The binder covers a surface of Bacillus 3-oxoacyl-ACP synthase where a helix lies beside several strands and a loop carrying an exposed phenylalanine. The site mixes aromatic and aliphatic side chains with polar and charged ones. All structures and outcomes here come from structure prediction, and none has been tested experimentally.

Target sequence: MNNTNMPKGRGMVKWTPFAAMTEQFDGIREIIKEKNKVARPILTSEEIELIENMLLCSLLSEEEVLITYYEDGYLLTNYMTVTDIDPLNCSILCTDAFYNRITLKFMDVVDAK

Starting minibinder, 79 residues: SEEERREREIFFLIEMGQYIAKLLRSGESTEKLKENALKGAKEKGISEETVEKMYKIAKENPEVKRFEETLKLVKKVLQ

The two are predicted to dock like this:
Amino acid sequence: MNNTNMPKGRGMVKWTPFAAMTEQFDGIREIIKEKNKVARPILTSEEIELIENMLLCSLLSEEEVLITYYEDGYLLTNYMTVTDIDPLNCSILCTDAFYNRITLKFMDVVDAK
Amino acid sequence: SEEERREREIFFLIEMGQYIAKLLRSGESTEKLKENALKGAKEKGISEETVEKMYKIAKENPEVKRFEETLKLVKKVLQ
Repeated sequence: MNNTNMPKGRGMVKWTPFAAMTEQFDGIREIIKEKNKVARPILTSEEIELIENMLLCSLLSEEEVLITYYEDGYLLTNYMTVTDIDPLNCSILCTDAFYNRITLKFMDVVDAK
Repeated sequence: SEEERREREIFFLIEMGQYIAKLLRSGESTEKLKENALKGAKEKGISEETVEKMYKIAKENPEVKRFEETLKLVKKVLQ
């Protein structure tokens, strides 16, 4: 159950109106506007495999995944549905909740959950 | 789960506010975004009332574009 920095923290937050919102959304706040550029994250092979599985799962299930990706020195996080995977260009096509189309390179995706 | 539903709702409203602010900065109409938001919200179980409140507050605060400031607007809508 416990292990990496992701599963335990998220699963243990108990919902109360503001306390849960504050604690939970500190981790989902978009930091790009306040944070200066950061170095591209380096992912382990296990992290990459998990991301690939989540992206494939989104494609097959047509369900949203919360994607964090690297763009021009910034990390961006959005809920998106993967609508196509292009292995030749190592990219994915996503749509957001407002039906905008977004193409991401595999190497730029740093988290998907 | 209820936690995932609430998280998705908050993220939806934040993205809506950020899109509205972007459109207002470019001088573009926000009406199509509102139409898309109502459709997307219905798919996610977000009430039309919540979408209308977010639309109104985002248009009333066109200078808000940072995630943290947008989240403050979202909190007001969900109160």

At the start, helices 1 and 2 of the binder supply most of the interface. Each trial makes one replacement in the template, meaning the best design so far, and is judged against it. The template changes only where stated.

R8I, in helix 1, is predicted to be deleterious. The arginine forms a salt bridge with target E64 and rests against target Y79. Isoleucine has neither its charge nor its reach, which may explain the result, though the variant cannot be placed reliably.

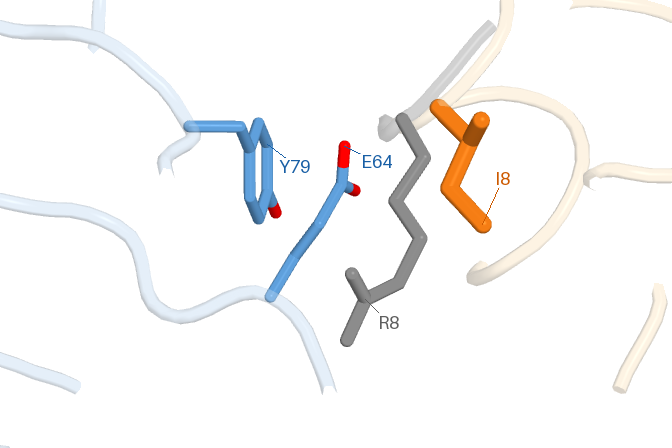
R8I overlaid on the template pose near target E64 and Y79, with the old side chain gray, the new one orange and target residues blue. The close-ups each come from a single predicted structure, whose polar contacts are dashed; the description keeps to bonds found in a majority of the models.

E68Y, in helix 4, has a strongly negative predicted effect. The glutamate only grazes target R29, and the variant's position on the target is uncertain. Losing an acid near that arginine may matter, but so slight a contact leaves the size of the effect unexplained.

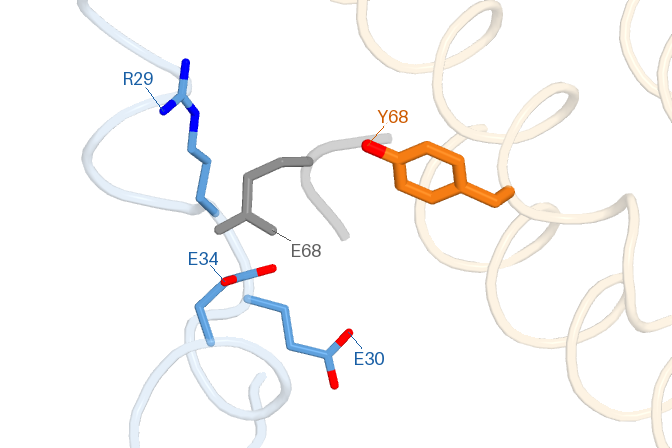
E68Y overlaid on the template pose, with target R29, E30 and E34.

E15Q, in helix 1, is predicted to be strongly beneficial. The glutamate lies against target F98. Glutamine keeps that contact, reaches target N78 and hydrogen bonds to target D96, probably because a neutral amide can donate to an acid that a carboxylate would repel. The binder shifts, bringing its E3 and I10 to target Q24 and its N36 to target F98. This variant becomes the template.

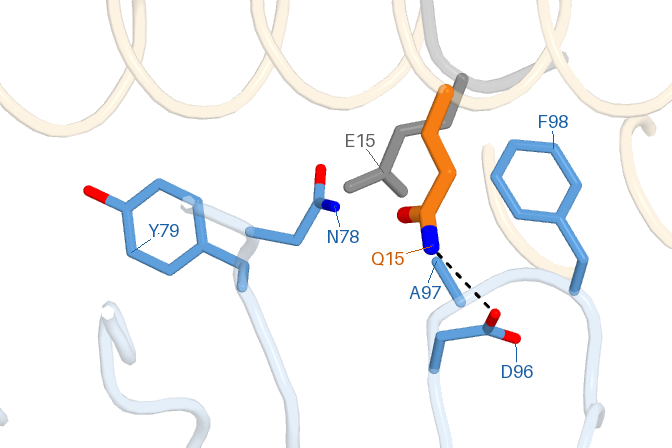
E15Q with target N78, D96 and F98.

For F12R, in helix 1, the predicted effect is strongly negative. The phenylalanine sits against target A97 and F98, while the arginine variant has no dependable pose. A charged group seems poorly suited to this nonpolar patch.

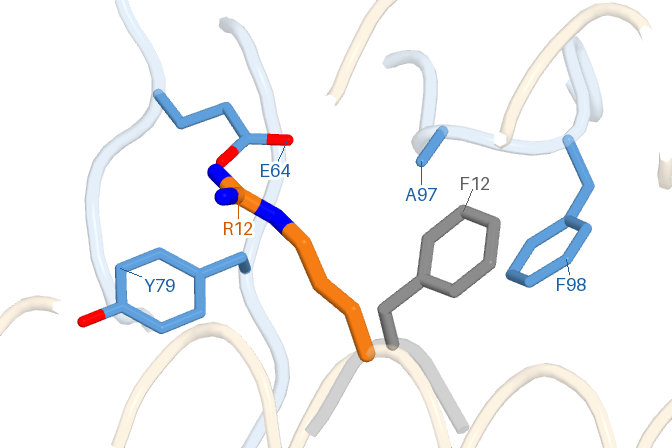
F12R overlaid on the template pose, near target A97 and F98.

N36E, in helix 2, is predicted to be highly deleterious. The asparagine hydrogen bonds to the backbone of target F98 and touches both that residue and target Y99. Glutamate, which cannot donate a hydrogen bond, merely brushes Y99. The binder moves, separating its K39 from target Y99 and its E3 and I10 from target Q24.

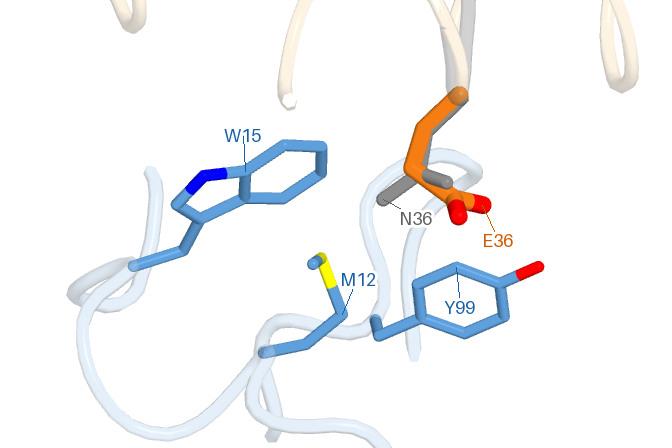
N36E with target M12, W15 and Y99, the template overlaid on the new pose.

At the same position, N36L has a negative predicted effect. Leucine stays against target Y99 but loses the hydrogen bond and packing with target F98. In the shifted pose, binder E7 gains packing on target Y79, while contacts with target Q24 and I28 drop away. Nonpolar surface apparently does not make up for the amide.

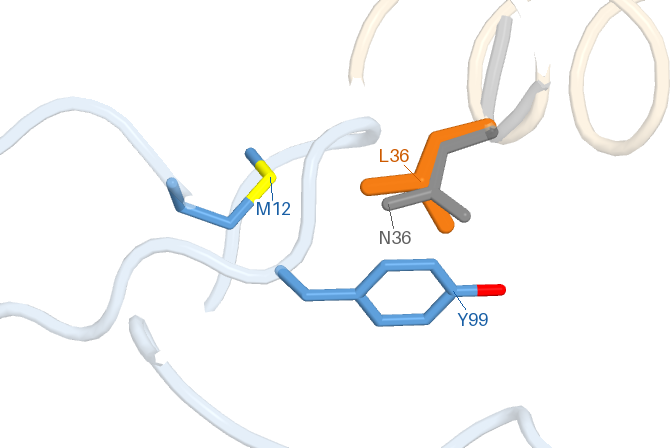
N36L with target M12 and Y99, the template overlaid on the new pose.

The neighbouring replacement A37M is predicted to be strongly deleterious. Both side chains touch target F98. Binder F11 gains a contact with target I31, but binder E7 loses its hydrogen bond to target Y79, and binder I10 and Y19 lose packing on target Q24 and D96, respectively. The longer methionine may crowd a space that fits alanine.

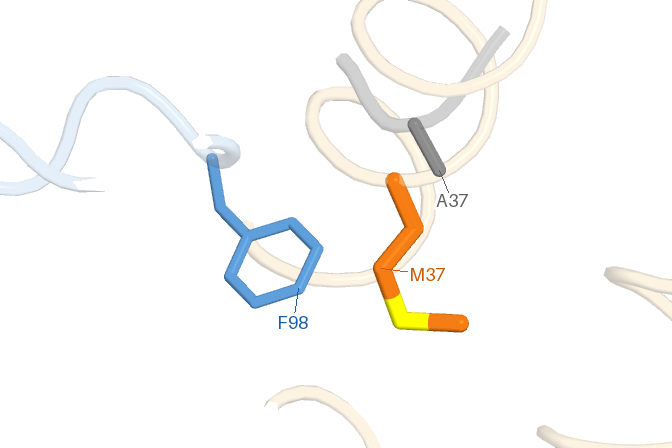
A37M beside target F98.

K44E, also in helix 2, has a large negative predicted effect. The lysine pairs with target E64 and leans on target A97. Glutamate gives up both contacts and puts one acid next to another, so repulsion is the likely cause. The pose also shifts, and binder E3 and I10 leave target Q24.

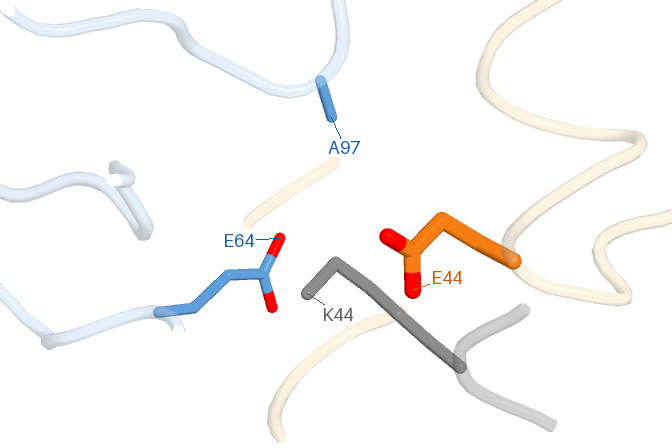
K44E with target E64 and A97.

N36V is predicted to be deleterious. Valine retains packing on target F98 and Y99 without the backbone hydrogen bond, and the binder shifts with the same changes elsewhere as for leucine. All three replacements of N36 lose this bond, which suggests that it helps hold the binder in register.

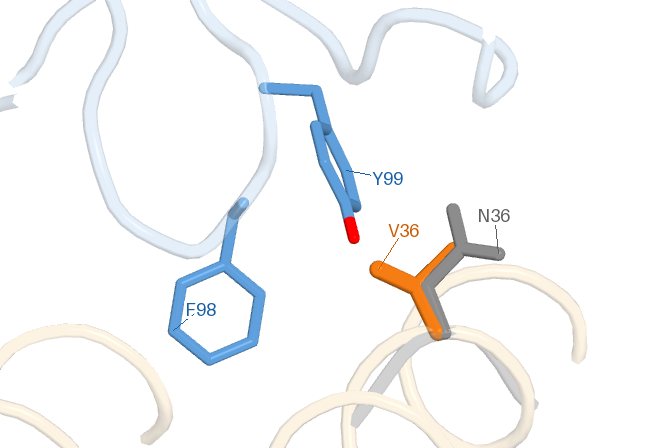
N36V with target F98 and Y99, the template overlaid on the new pose.

The predicted effect of R8V is strongly negative. In this template the arginine lies along target Y79, which valine scarcely reaches. The binder moves and its E3 and I10 lose target Q24, although an unfavorable approach of binder K75 to target R29 also disappears. Together with R8I, this suggests that short, branched side chains fit the position poorly.

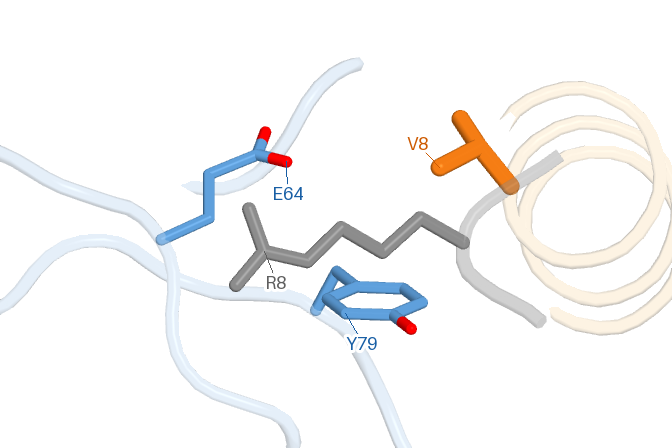
R8V with target E64 and Y79.

Y19G, in helix 1, is predicted to be highly deleterious. The tyrosine hydrogen bonds to target D96 and N100 and packs against both, as well as target F98. Glycine removes that side chain and may also loosen the helix. No trustworthy pose emerges for the variant.

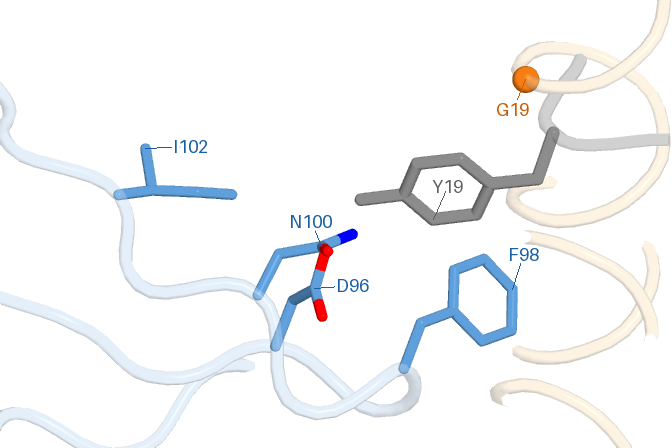
Y19G with target D96, F98, N100 and I102.

K72D, in helix 4, has a positive predicted effect. The lysine makes no consistent contact with the target, whereas aspartate forms a salt bridge with target R29. The charge pair appears to outweigh a lost contact between binder L78 and target F25. K72D joins E15Q in the template.

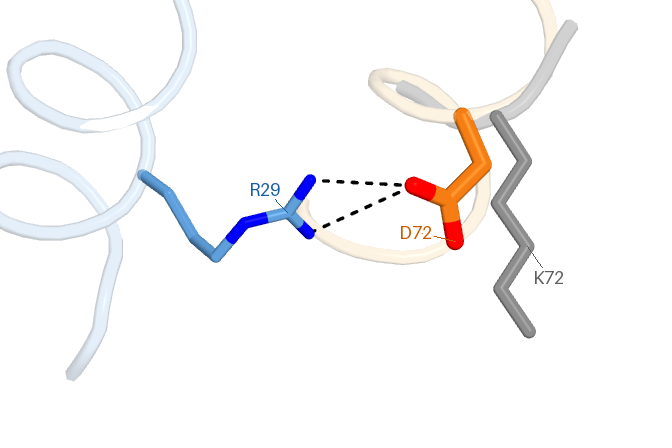
K72D beside target R29.

F12L is predicted to be strongly deleterious. Leucine still meets target F98 but no longer covers target A97. Being hydrophobic is apparently not enough here, and the breadth of the ring may be what spans both residues.

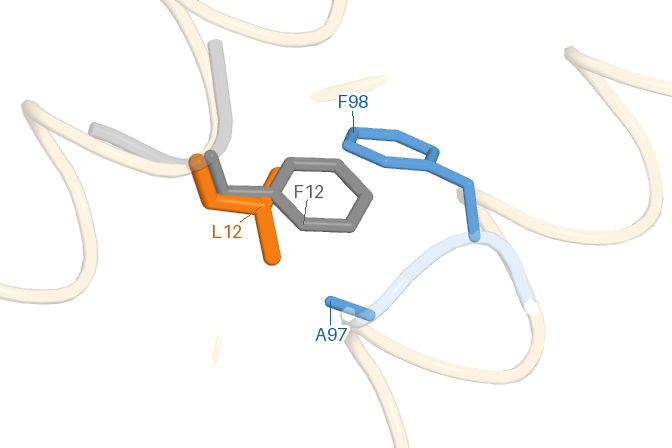
F12L with target A97 and F98.

E3Y, near the start of helix 1, is predicted to be neutral. The backbone hydrogen bond to target Q24 persists, as is reasonable for a main-chain interaction. The tyrosine adds packing on that same residue with no evident gain, and the template keeps E3.

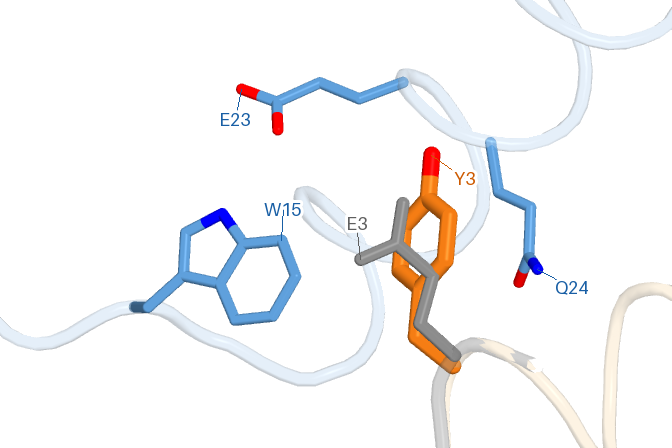
E3Y with target W15, E23 and Q24.

With F12M, the predicted effect is strongly negative. The variant cannot be positioned with confidence, so its contacts are unknown. As with arginine and leucine, the likely shortfall is the lack of a flat ring against target A97 and F98.

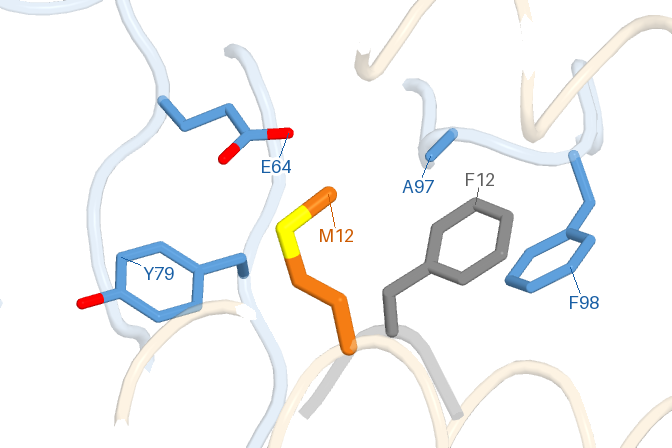
F12M overlaid on the template pose, near target A97 and F98.

F67Q, in helix 4, is predicted to be beneficial. The phenylalanine rests on target I32. Glutamine instead hydrogen bonds to target N78 and the backbone of target T77, and meets target E34 through packing and a backbone hydrogen bond. Binder R66 also gains a salt bridge with target E34, and binder E7 packs against target Y79. An amide seems to satisfy polar groups that the ring cannot, and F67Q enters the template.

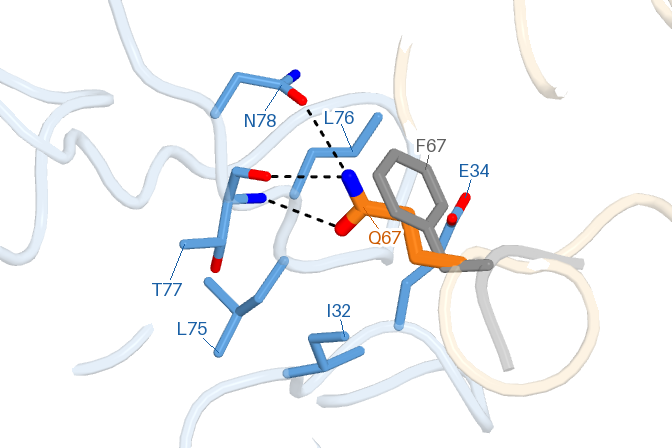
F67Q with target I32, E34, T77 and N78.

E7D, in helix 1, has a neutral predicted effect. The glutamate touches target I28 and Y79 and hydrogen bonds to the latter. The shorter aspartate keeps target I28 and bonds to target Q24 instead, while binder R66 gains a hydrogen bond to target Y74. These exchanges appear to balance, and E7 stays.

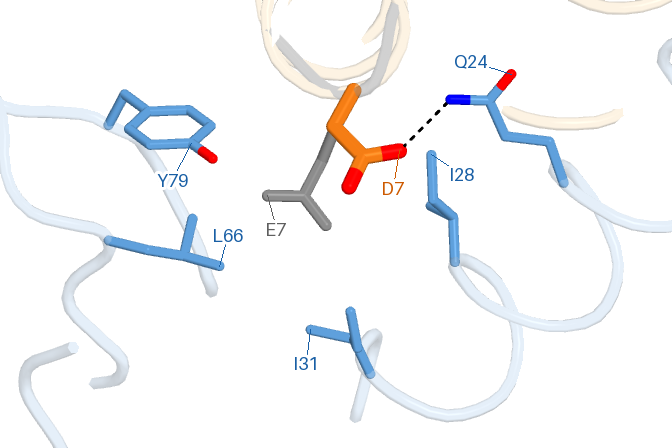
E7D with target Q24, I28 and Y79.

The best design of the series carries E15Q, F67Q and K72D, and is predicted to be far better than the start, with a confidently modelled interface.

Its sequence: SEEERREREIFFLIQMGQYIAKLLRSGESTEKLKENALKGAKEKGISEETVEKMYKIAKENPEVKRQEETLDLVKKVLQ

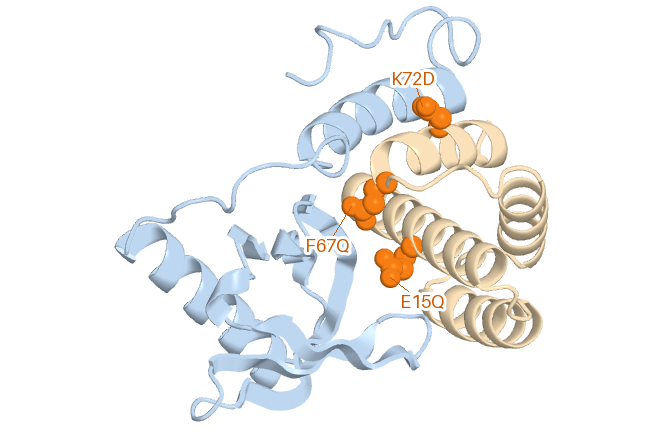
The whole final complex, with the target pale blue, the binder pale orange and the side chains of E15Q, F67Q and K72D as orange spheres.

The predictions favor a binder that surrounds target F98 with its F12, Q15, M16, Y19, L33, N36 and A37. Among the side chains tried, they prefer an aromatic ring at binder position 12, a hydrogen-bonding tyrosine at 19 and a small residue at 37. Neutral amides suit binder positions 15, 36 and 67, where they can bond to target N78 and to the target backbone. Around this core, the predictions favor complementary charges, with long basic side chains at binder 8 and 44 facing target E64, and acids at binder 68 and 72 facing target R29. Binder positions 3 and 7 each tolerate the one alternative tried.

On the binder, the predictions disfavor acids at 15, 36 and 44, branched aliphatic residues at 8 and 36, added bulk at 37 or 68, and loss of the rings at 12 and 19.